The target is diphthamide biosynthesis protein 4 from Gamasina, possibly a single domain of it.

Target sequence: MDKYSLLGLSRDCTEEEIRNAYKRLALKCHPDKPTGDRETFSSLEQAYKTLSEPSARASYDNELANASKLMHPVWQAVNLDDMELLDDSYRMDCRCGASLQAGKQSLVNLPALIECNDCSTMVRVDPAA

Starting binder sequence: SMPTAEEIDEFMERAFAIVDEKYPGESNAEKLRRINALIDEAAPKMSERTVAFLKRIASMLFQ

The predicted pose of the binder on its target:
């Protein structure tokens, strides 16, 4: 269960919504309640620490996006040398028949994953040998 | 008599609302002092464990 789900929030929630969700949920964990639970409170506190700080939230969102990409099978790996160089982009043919292009700035830090807009397959681009 | 868990919830929600609505221009440190003062005022009616818990929540919200 991700930290947004722990707070009952969507991933595009505001900082104010994060604060209000933590405030409401954390109070329900206090030790005078028979359902008070230190593990639940600890999880809420960690979610709030991560999501309430913009830099930490951005890092967490990147972790979620990367985990989603790693769950998609990579159709193939190619070297940068195997792609066709155009003026300011690289190109290859996707197996679905579409032209797959990536700007040079997308391929500065290799290896990189690029996605076909037509079939959603993933291609890993490795640095040139 | 000791407050119920629900009375503690209502107290804290009202205290947070007071600080956020009546003192919007105060720093987080000032708001935390006000919340802790309200908790301390209610502390004789609560266990030490509950007082510490509420102060922990307040510290997280006003950092």
């Amino acid at each position: 269960m991700d930290k947004y789900s722990l707070l009952g929030l969507s991933r595009d929630c505001t900082e104010e919504e994060i604060r209000n969700a933590y405030k409401r949920l954390a109070l329900k964990c206090h030790p005078d309640k028979p359902t008070g639970d230190r593990e639940t409170f600890s999880s809420l506190e960690q979610a709030y620490k991560t999501l309430s700080e913009p830099s930490a939230r951005a890092s967490y969102d990147n972790e979620l996006a990367n985990a989603s990409k790693l769950m998609h099978p990579v159709w193939q790996a190619v070297n940068l040398d195997d792609m066709e160089l155009l003026d300011d982009s690289y190109r290859m043919d996707c197996r679905c028949g579409a032209s797959l292009q990536a700007g040079k700035q997308s391929l500065v830090n290799l290896p990189a994953l690029i996605e076909c807009n037509d079939c959603s397959t993933m291609v890993r681009v490795d640095p040139a040998a | 008599s000791m407050p119920t868990a629900e009375e503690i919830d209502e107290f804290m929600e009202r205290a947070f609302a007071i600080v956020d609505e009546k003192y919007p221009g105060e720093s987080n440190a000032e708001k935390l002092r006000r919340i802790n003062a309200l908790i301390d005022e209610a502390a004789p009616k609560m266990s030490e464990r509950t007082v510490a818990f509420l102060k922990r929540i307040a510290s997280m919200l006003f950092q």

All structures and binding outcomes here are computed, and none has been checked by experiment.

The first mutant of the binder carries S47D and F62L. Ser47, in a loop, grazes target Asp32, while Phe62, on helix 3, grazes target Arg19. With these mutations, predicted binding comes out weaker than for the starting design, which remains the parent. Asp47 puts a negative charge beside target Asp32, Leu62 finds no stable partner, and helix 1 loses contacts with target Lys23 and Lys33. Charge repulsion is a plausible cause, though neither mutation is tested alone.

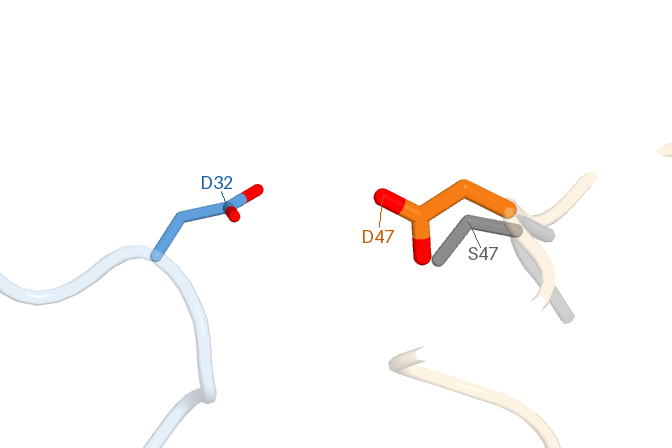
S47D beside target Asp32, with the old side chain in gray, the new one in orange and target residues in blue. Here and below, any dashes link polar atoms that lie close in one sampled model; the text counts only contacts that most of the models share.

A5T and D9L alter two helix 1 residues that meet target Lys33, Ala5 by packing and Asp9 through a salt bridge. Introducing them is predicted to leave binding intact, and the parent is kept. Thr5 now rests on target His30 and Leu9 on target Leu27 and Lys28, while binder Asp20 loses its salt bridge to target Arg19. The new packing may offset the lost charge pairs.

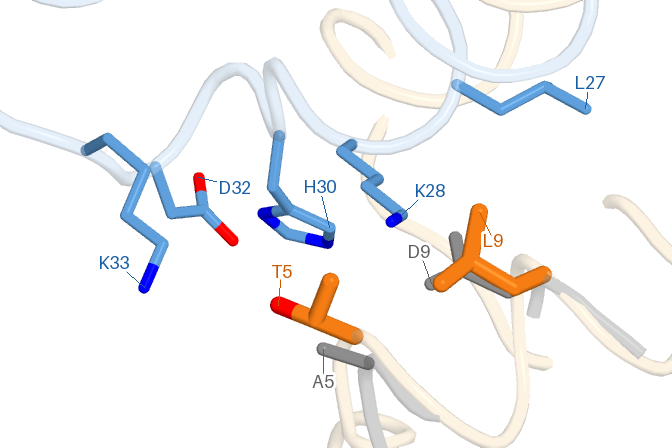
D9L and A5T with target Leu27, Lys28, His30, Asp32 and Lys33.

E13Q and D20G also lie on helix 1, where Glu13 brushes target Leu27 and Asp20 pairs with target Arg19. Predicted binding goes down, and both are dropped. Gln13 only skims target Lys23 and Leu27, Gly20 holds no contact, and binder Asp9 lets go of target Lys33. The previous mutant lost the same salt bridges harmlessly, so the cause may instead be glycine's poor helix propensity or the missing charge at position 13.

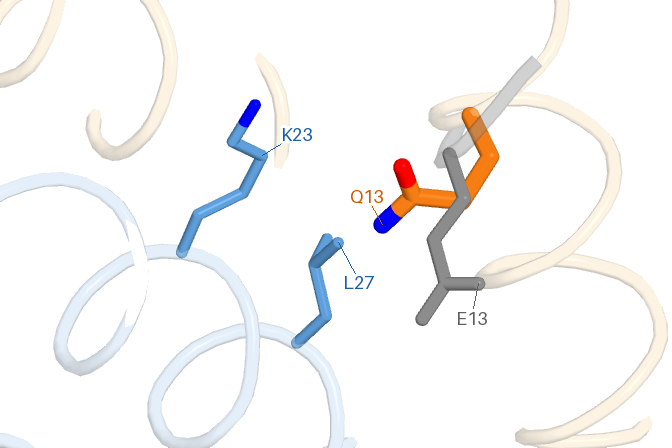
E13Q with target Lys23 and Leu27.

D9T replaces the aspartate paired with target Lys33, and F62M the phenylalanine at the fringe of target Arg19. This mutant is expected to bind about as well as the parent, which stays. Thr9 settles against target Leu27, and Met62 remains peripheral. Binder contacts from Ala5 to target Lys33, Asp20 to Arg19 and Arg49 to Pro31 disappear, suggesting that these are dispensable.

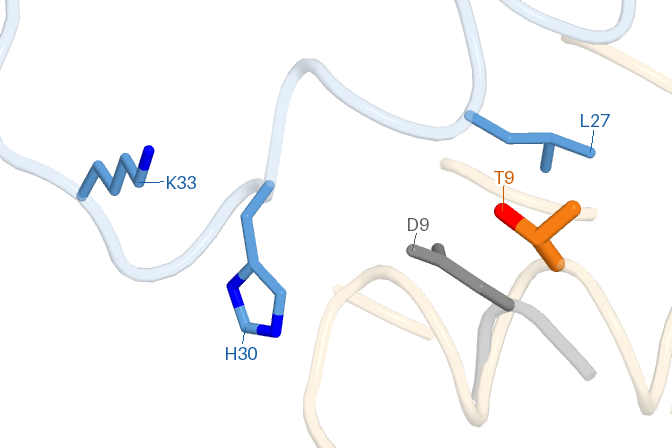
D9T with target Leu27, His30 and Lys33.

R49D reverses a charge on helix 3. Arg49 lies against target Pro31, hydrogen-bonds to its backbone and forms a salt bridge with target Asp32. With R49D, computed binding comes out about equal to the parent's, and the mutation is not kept. Asp49 makes only glancing contact with the proline. The arginine's interactions apparently add little, perhaps because water competes well for such polar groups.

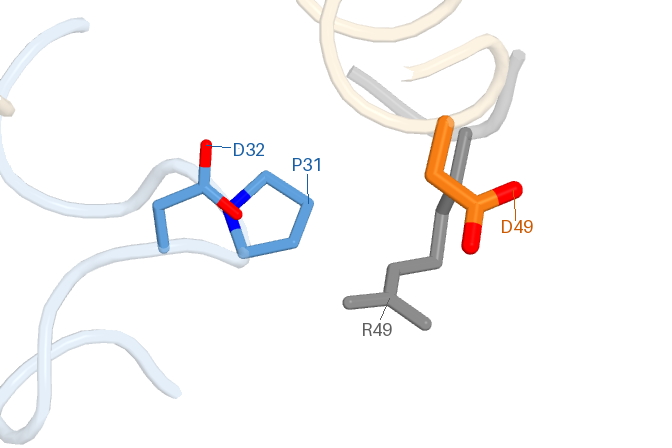
R49D with target Pro31 and Asp32.

L54W and F62L change two marginal helix 3 residues, which graze target Leu27 and Arg19 respectively. Introducing them is expected to lower binding sharply, and both are discarded. Trp54 does reach target Leu27, but Leu62 has no lasting contact, and binder Ala5 and Asp20 lose target Lys33 and Arg19. These contacts do not explain so large a drop. Tryptophan may crowd the binder's own helices, although F62L could share the blame.

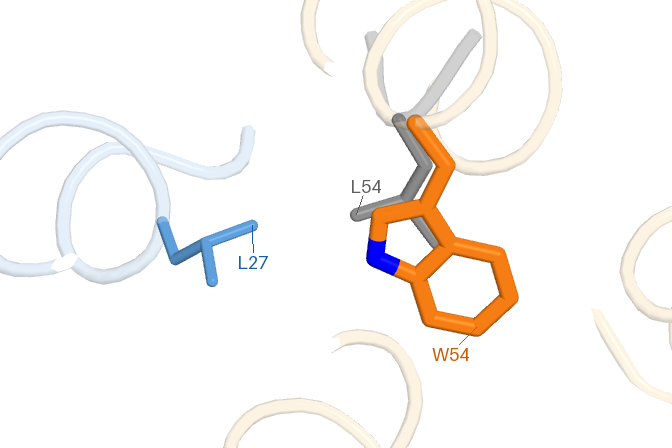
L54W with target Leu27.

R49E returns to the arginine that engages target Pro31 and Asp32. Predicted binding stays put, as does the parent. Glu49 still leans on the proline but has neither the hydrogen bond nor the salt bridge, and binder Asp20 again releases target Arg19. Since both acidic residues are tolerated, position 49 seems not to need a positive charge.

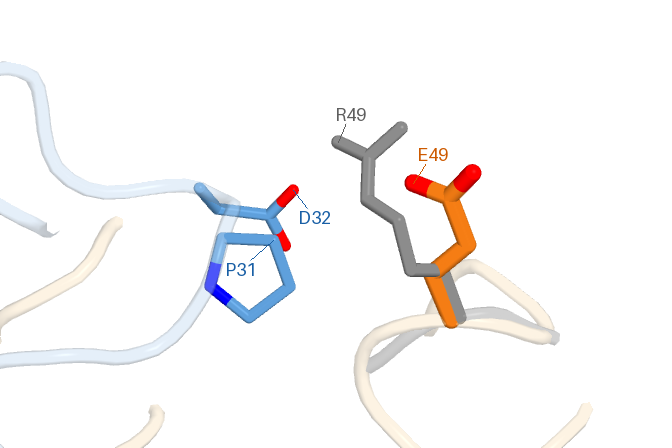
R49E with target Pro31 and Asp32.

I57F enlarges a helix 3 residue that sits on the nonpolar patch of target Ala26, Leu27 and Phe41. The mutant is predicted to bind about as well as the parent and is not adopted. Phe57 keeps Ala26 and Leu27 but exchanges Phe41 for target Tyr22 and Lys23. Binder Ile8 gains target Asp32, while Asp20 loses target Arg19. The ring seems to shift the packing without improving it.

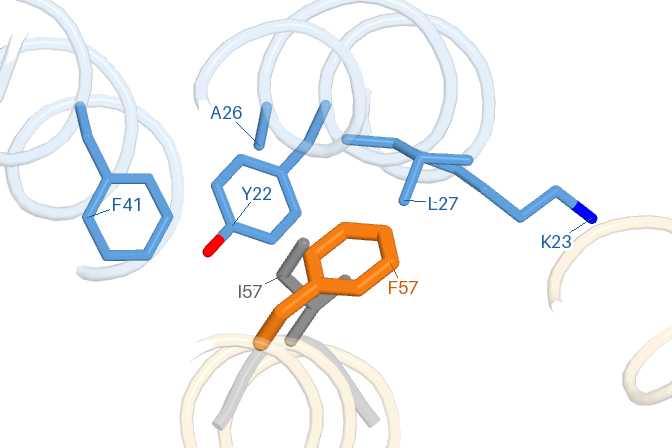
I57F with target Tyr22, Lys23, Ala26, Leu27 and Phe41.

I8N puts a polar side chain on helix 1 where Ile8 rests against target His30. With I8N, modelled binding comes out about equal to the parent's, so Ile8 stays. Asn8 hardly reaches the histidine, which instead forms a hydrogen bond with binder Thr50. That bond may compensate, or the isoleucine contact may simply matter little.

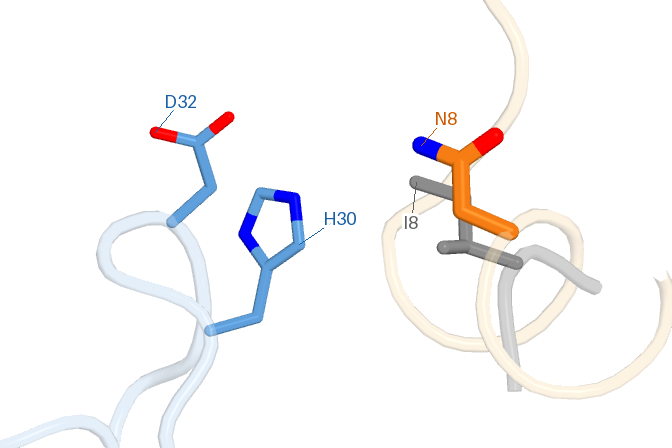
I8N with target His30 and Asp32.

M12W and I57P change residues on helices 1 and 3 that share target Leu27, with Ile57 also covering target Ala26 and Phe41. Introducing the pair is predicted to lower binding drastically, and it is rejected. The binder cannot be placed reliably on the target, so no new contacts can be described. Proline lacks the backbone NH needed within a helix and probably disrupts helix 3, though tryptophan's bulk may also contribute.

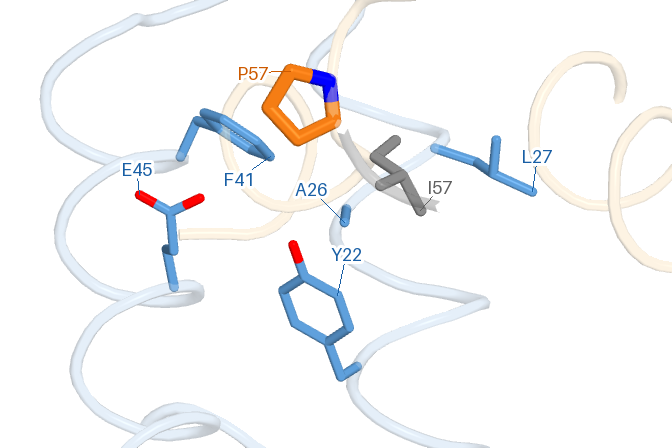
I57P laid onto the parent's pose, with target Tyr22, Ala26, Leu27, Phe41 and Glu45.

R49F and L54I replace the arginine at target Pro31 and Asp32 and the leucine skirting target Leu27. Predicted binding goes down, and neither is retained. Phe49 only brushes the proline, and Ile54 has no consistent contact. On helix 1, Asp9 and Glu13 pair with target Lys23, and Asp9 gains target Leu27, but Met12 loses that leucine and Ala5 and Asp9 leave target Lys33. Because position 49 tolerated other changes, β-branched Ile54 may be disturbing the helix packing, but the effects cannot be separated.

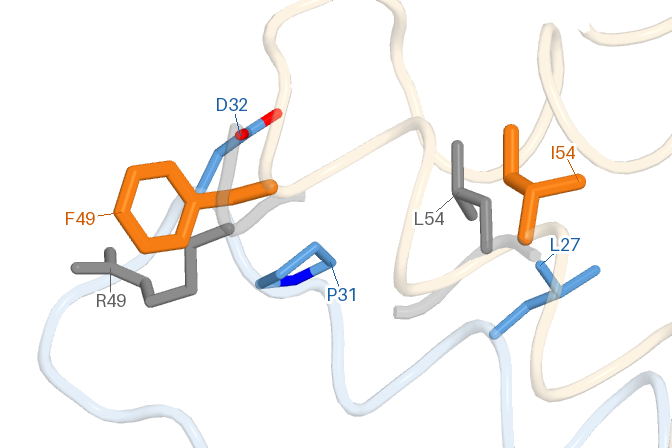
R49F and L54I with target Leu27, Pro31 and Asp32.

M12F and F53M swap residue types between the helices. Met12 touches target Leu27, while Phe53 lies among target Ala26, Cys29, His30, Pro31 and Phe41. This mutant is predicted to bind more avidly than the parent, and it becomes the new parent. Phe12 spans target Lys23 and Leu27, and neighboring binder Glu13 now packs against both and forms a salt bridge with the lysine. Met53 keeps His30, Pro31 and Phe41. Better seating of helix 1 may explain the gain, though neither mutation is isolated.

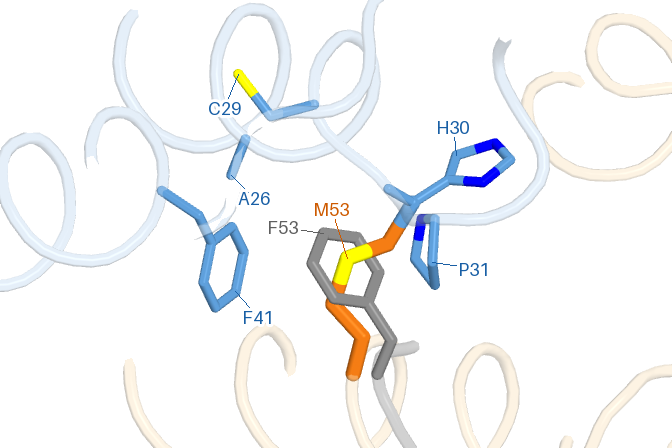
F53M with target Ala26, Cys29, His30, Pro31 and Phe41.

D9T is next paired with D20E. In this parent, Asp9 hydrogen-bonds to target His30 and pairs with target Lys33, while Asp20 pairs with target Arg19. With both mutations, predicted binding comes out stronger, and both are carried forward. Thr9 lies against target Leu27 and Glu20 preserves the salt bridge, although binder Ala5 and Ser47 lose target Lys33 and Asp32. Glutamate's reach and helix preference may help. D9T appeared earlier in a neutral mutant, so any benefit from it may depend on its surroundings.

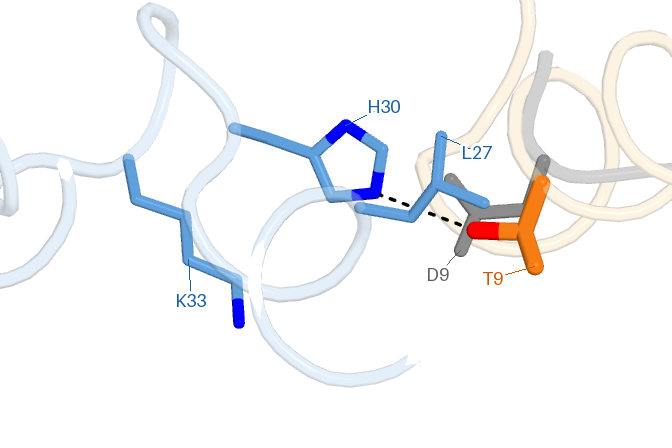
D9T with target Leu27, His30 and Lys33.

L54F and R56L both fall on helix 3. Leu54 grazes target Leu27, and Arg56 lies along target Phe41 and Glu45, forming a salt bridge with the latter. Introducing them is expected to lower binding severely, and the parent stands. No trustworthy binding pose emerges. Leucine cannot replace the charge pair, and a ring at position 54 may crowd the binder, as suspected for tryptophan. Either could be responsible.

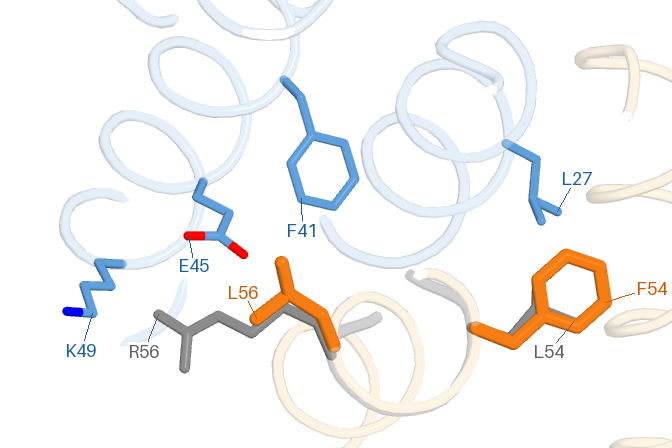
R56L and L54F laid onto the parent's pose, with target Leu27, Phe41, Glu45 and Lys49.

F16L shrinks the helix 1 residue that rests on target Arg19 and Lys23. Predicted binding goes down steeply, so Phe16 is kept. This single mutation leaves the complex without a dependable pose. The flat ring probably covers the nonpolar stems of those long side chains in a way leucine cannot, and it may also brace the binder's fold.

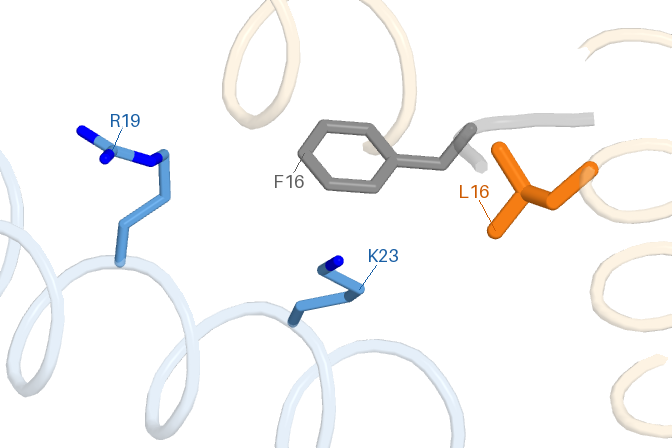
F16L with target Arg19 and Lys23.

M53W places a large ring on helix 3, where Met53 now touches target Pro31 and Phe41. The mutant is expected to bind more avidly than the parent and takes its place. Trp53 keeps both contacts, adds target Leu27, Cys29 and His30, and hydrogen-bonds to the backbone of Cys29. The gain belongs to this one mutation, probably because the indole fills the site while offering an NH that neither methionine nor phenylalanine has in its side chain.

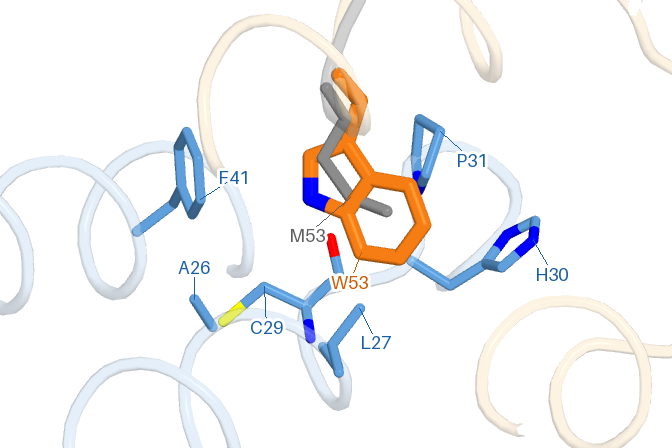
M53W with target Ala26, Leu27, Cys29, His30, Pro31 and Phe41.

E20M and Q63Y replace two polar residues. Glu20 pairs with target Arg19, and the C-terminal Gln63 hydrogen-bonds to target Ser52. With these mutations, computed binding comes out weaker than for the parent, and both are dropped. Met20 has no settled partner, Tyr63 just grazes target Glu53, and binder Leu61 trades its backbone hydrogen bond to target Arg19 for packing. Losing these polar links together may be the cause, since the salt bridge at position 20 was expendable in earlier mutants.

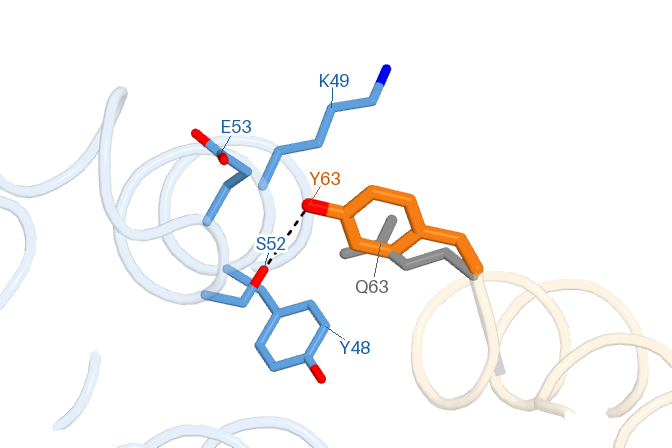
Q63Y with target Tyr48, Lys49, Ser52 and Glu53.

F16Y adds a hydroxyl to the ring on target Arg19 and Lys23, while I57L reshapes the residue on target Ala26, Leu27 and Phe41. Introducing both is predicted to lower binding greatly, and the parent is unchanged. Tyr16 keeps Lys23 and hydrogen-bonds to Arg19, but binder Glu20 and Leu61 lose their polar bonds to that arginine. Leu57 touches only target Tyr22 and Leu27, and binder Trp53 loses its hydrogen bond to target Cys29. Position 57 accepted phenylalanine whereas position 16 was sensitive, so the hydroxyl is suspect, though unproven.

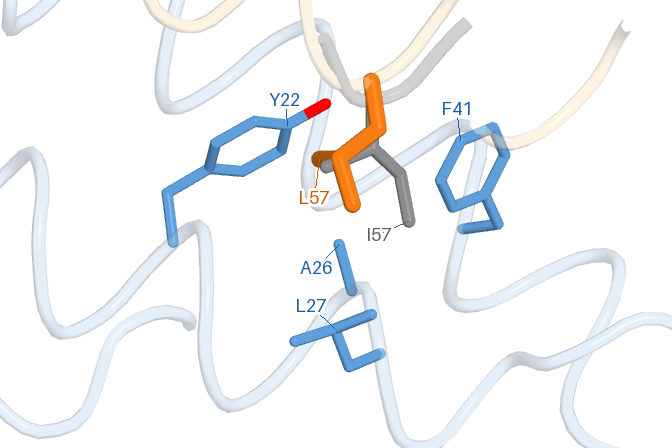
I57L with target Tyr22, Ala26, Leu27 and Phe41.

M60I and L61V put β-branched residues near the end of helix 3. Met60 nestles among target Tyr22, Glu45, Tyr48 and Lys49, while Leu61 covers target Tyr22 and Lys23 and makes a backbone hydrogen bond to target Arg19. Predicted binding goes far down, and neither is kept. Ile60 misses Lys49. Val61 packs against Arg19, Tyr22 and Lys23, but its backbone now bonds to Tyr48, and binder Glu13 loses target Lys23 and Leu27. The shorter, less helix-friendly side chains may shift how the whole binder sits.

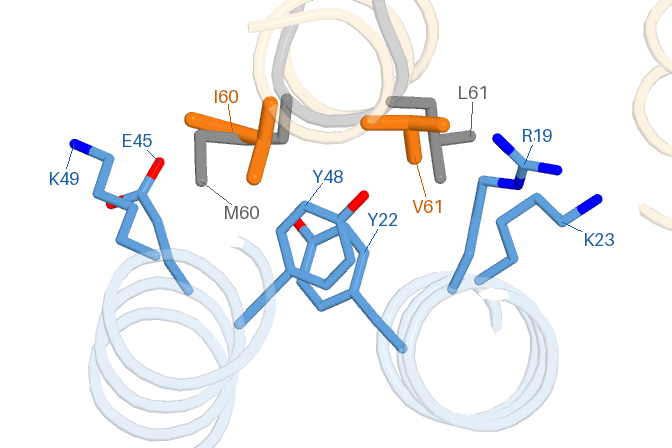
M60I and L61V with target Arg19, Tyr22, Lys23, Glu45, Tyr48 and Lys49.

The best design overall is the M53W mutant, which differs from the start by D9T, M12F, D20E and F53W. It is predicted to bind far better than the starting design, with a confidently modelled interface.

Final binder sequence: SMPTAEEITEFFERAFAIVEEKYPGESNAEKLRRINALIDEAAPKMSERTVAWLKRIASMLFQ

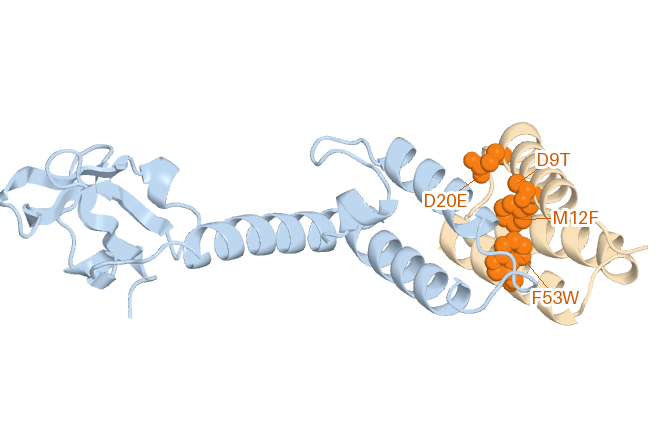
The final complex, with the target in pale blue, the binder in pale orange and side chains that differ from the start as orange spheres.

For this target, the predictions favor a nonpolar interface shared by binder helices 1 and 3. The clearest preferences are tryptophan at position 53, filling the site between target Leu27, Pro31 and Phe41 and bonding to the Cys29 backbone, and phenylalanine at position 16, over target Arg19 and Lys23. Around them, the favored design has Phe12 and Thr9 on target Leu27, isoleucine at 57 (phenylalanine was tolerated in the starting design), and Met60 and Leu61 against target Tyr22.

The favored polar pairings are binder Glu13 with target Lys23, Glu20 with Arg19, Arg56 with Glu45 and Gln63 with Ser52, although none is tested alone. Binder positions 8 and 49 look permissive, and salt bridges to target Asp32 and Lys33 seem optional.

The predictions argue against leucine at binder position 16. On the weaker evidence of paired mutations, they also disfavor tyrosine there, proline or glycine within the helices, aspartate at 47, replacing Leu54, leucine at 62, and β-branched residues at 60 and 61.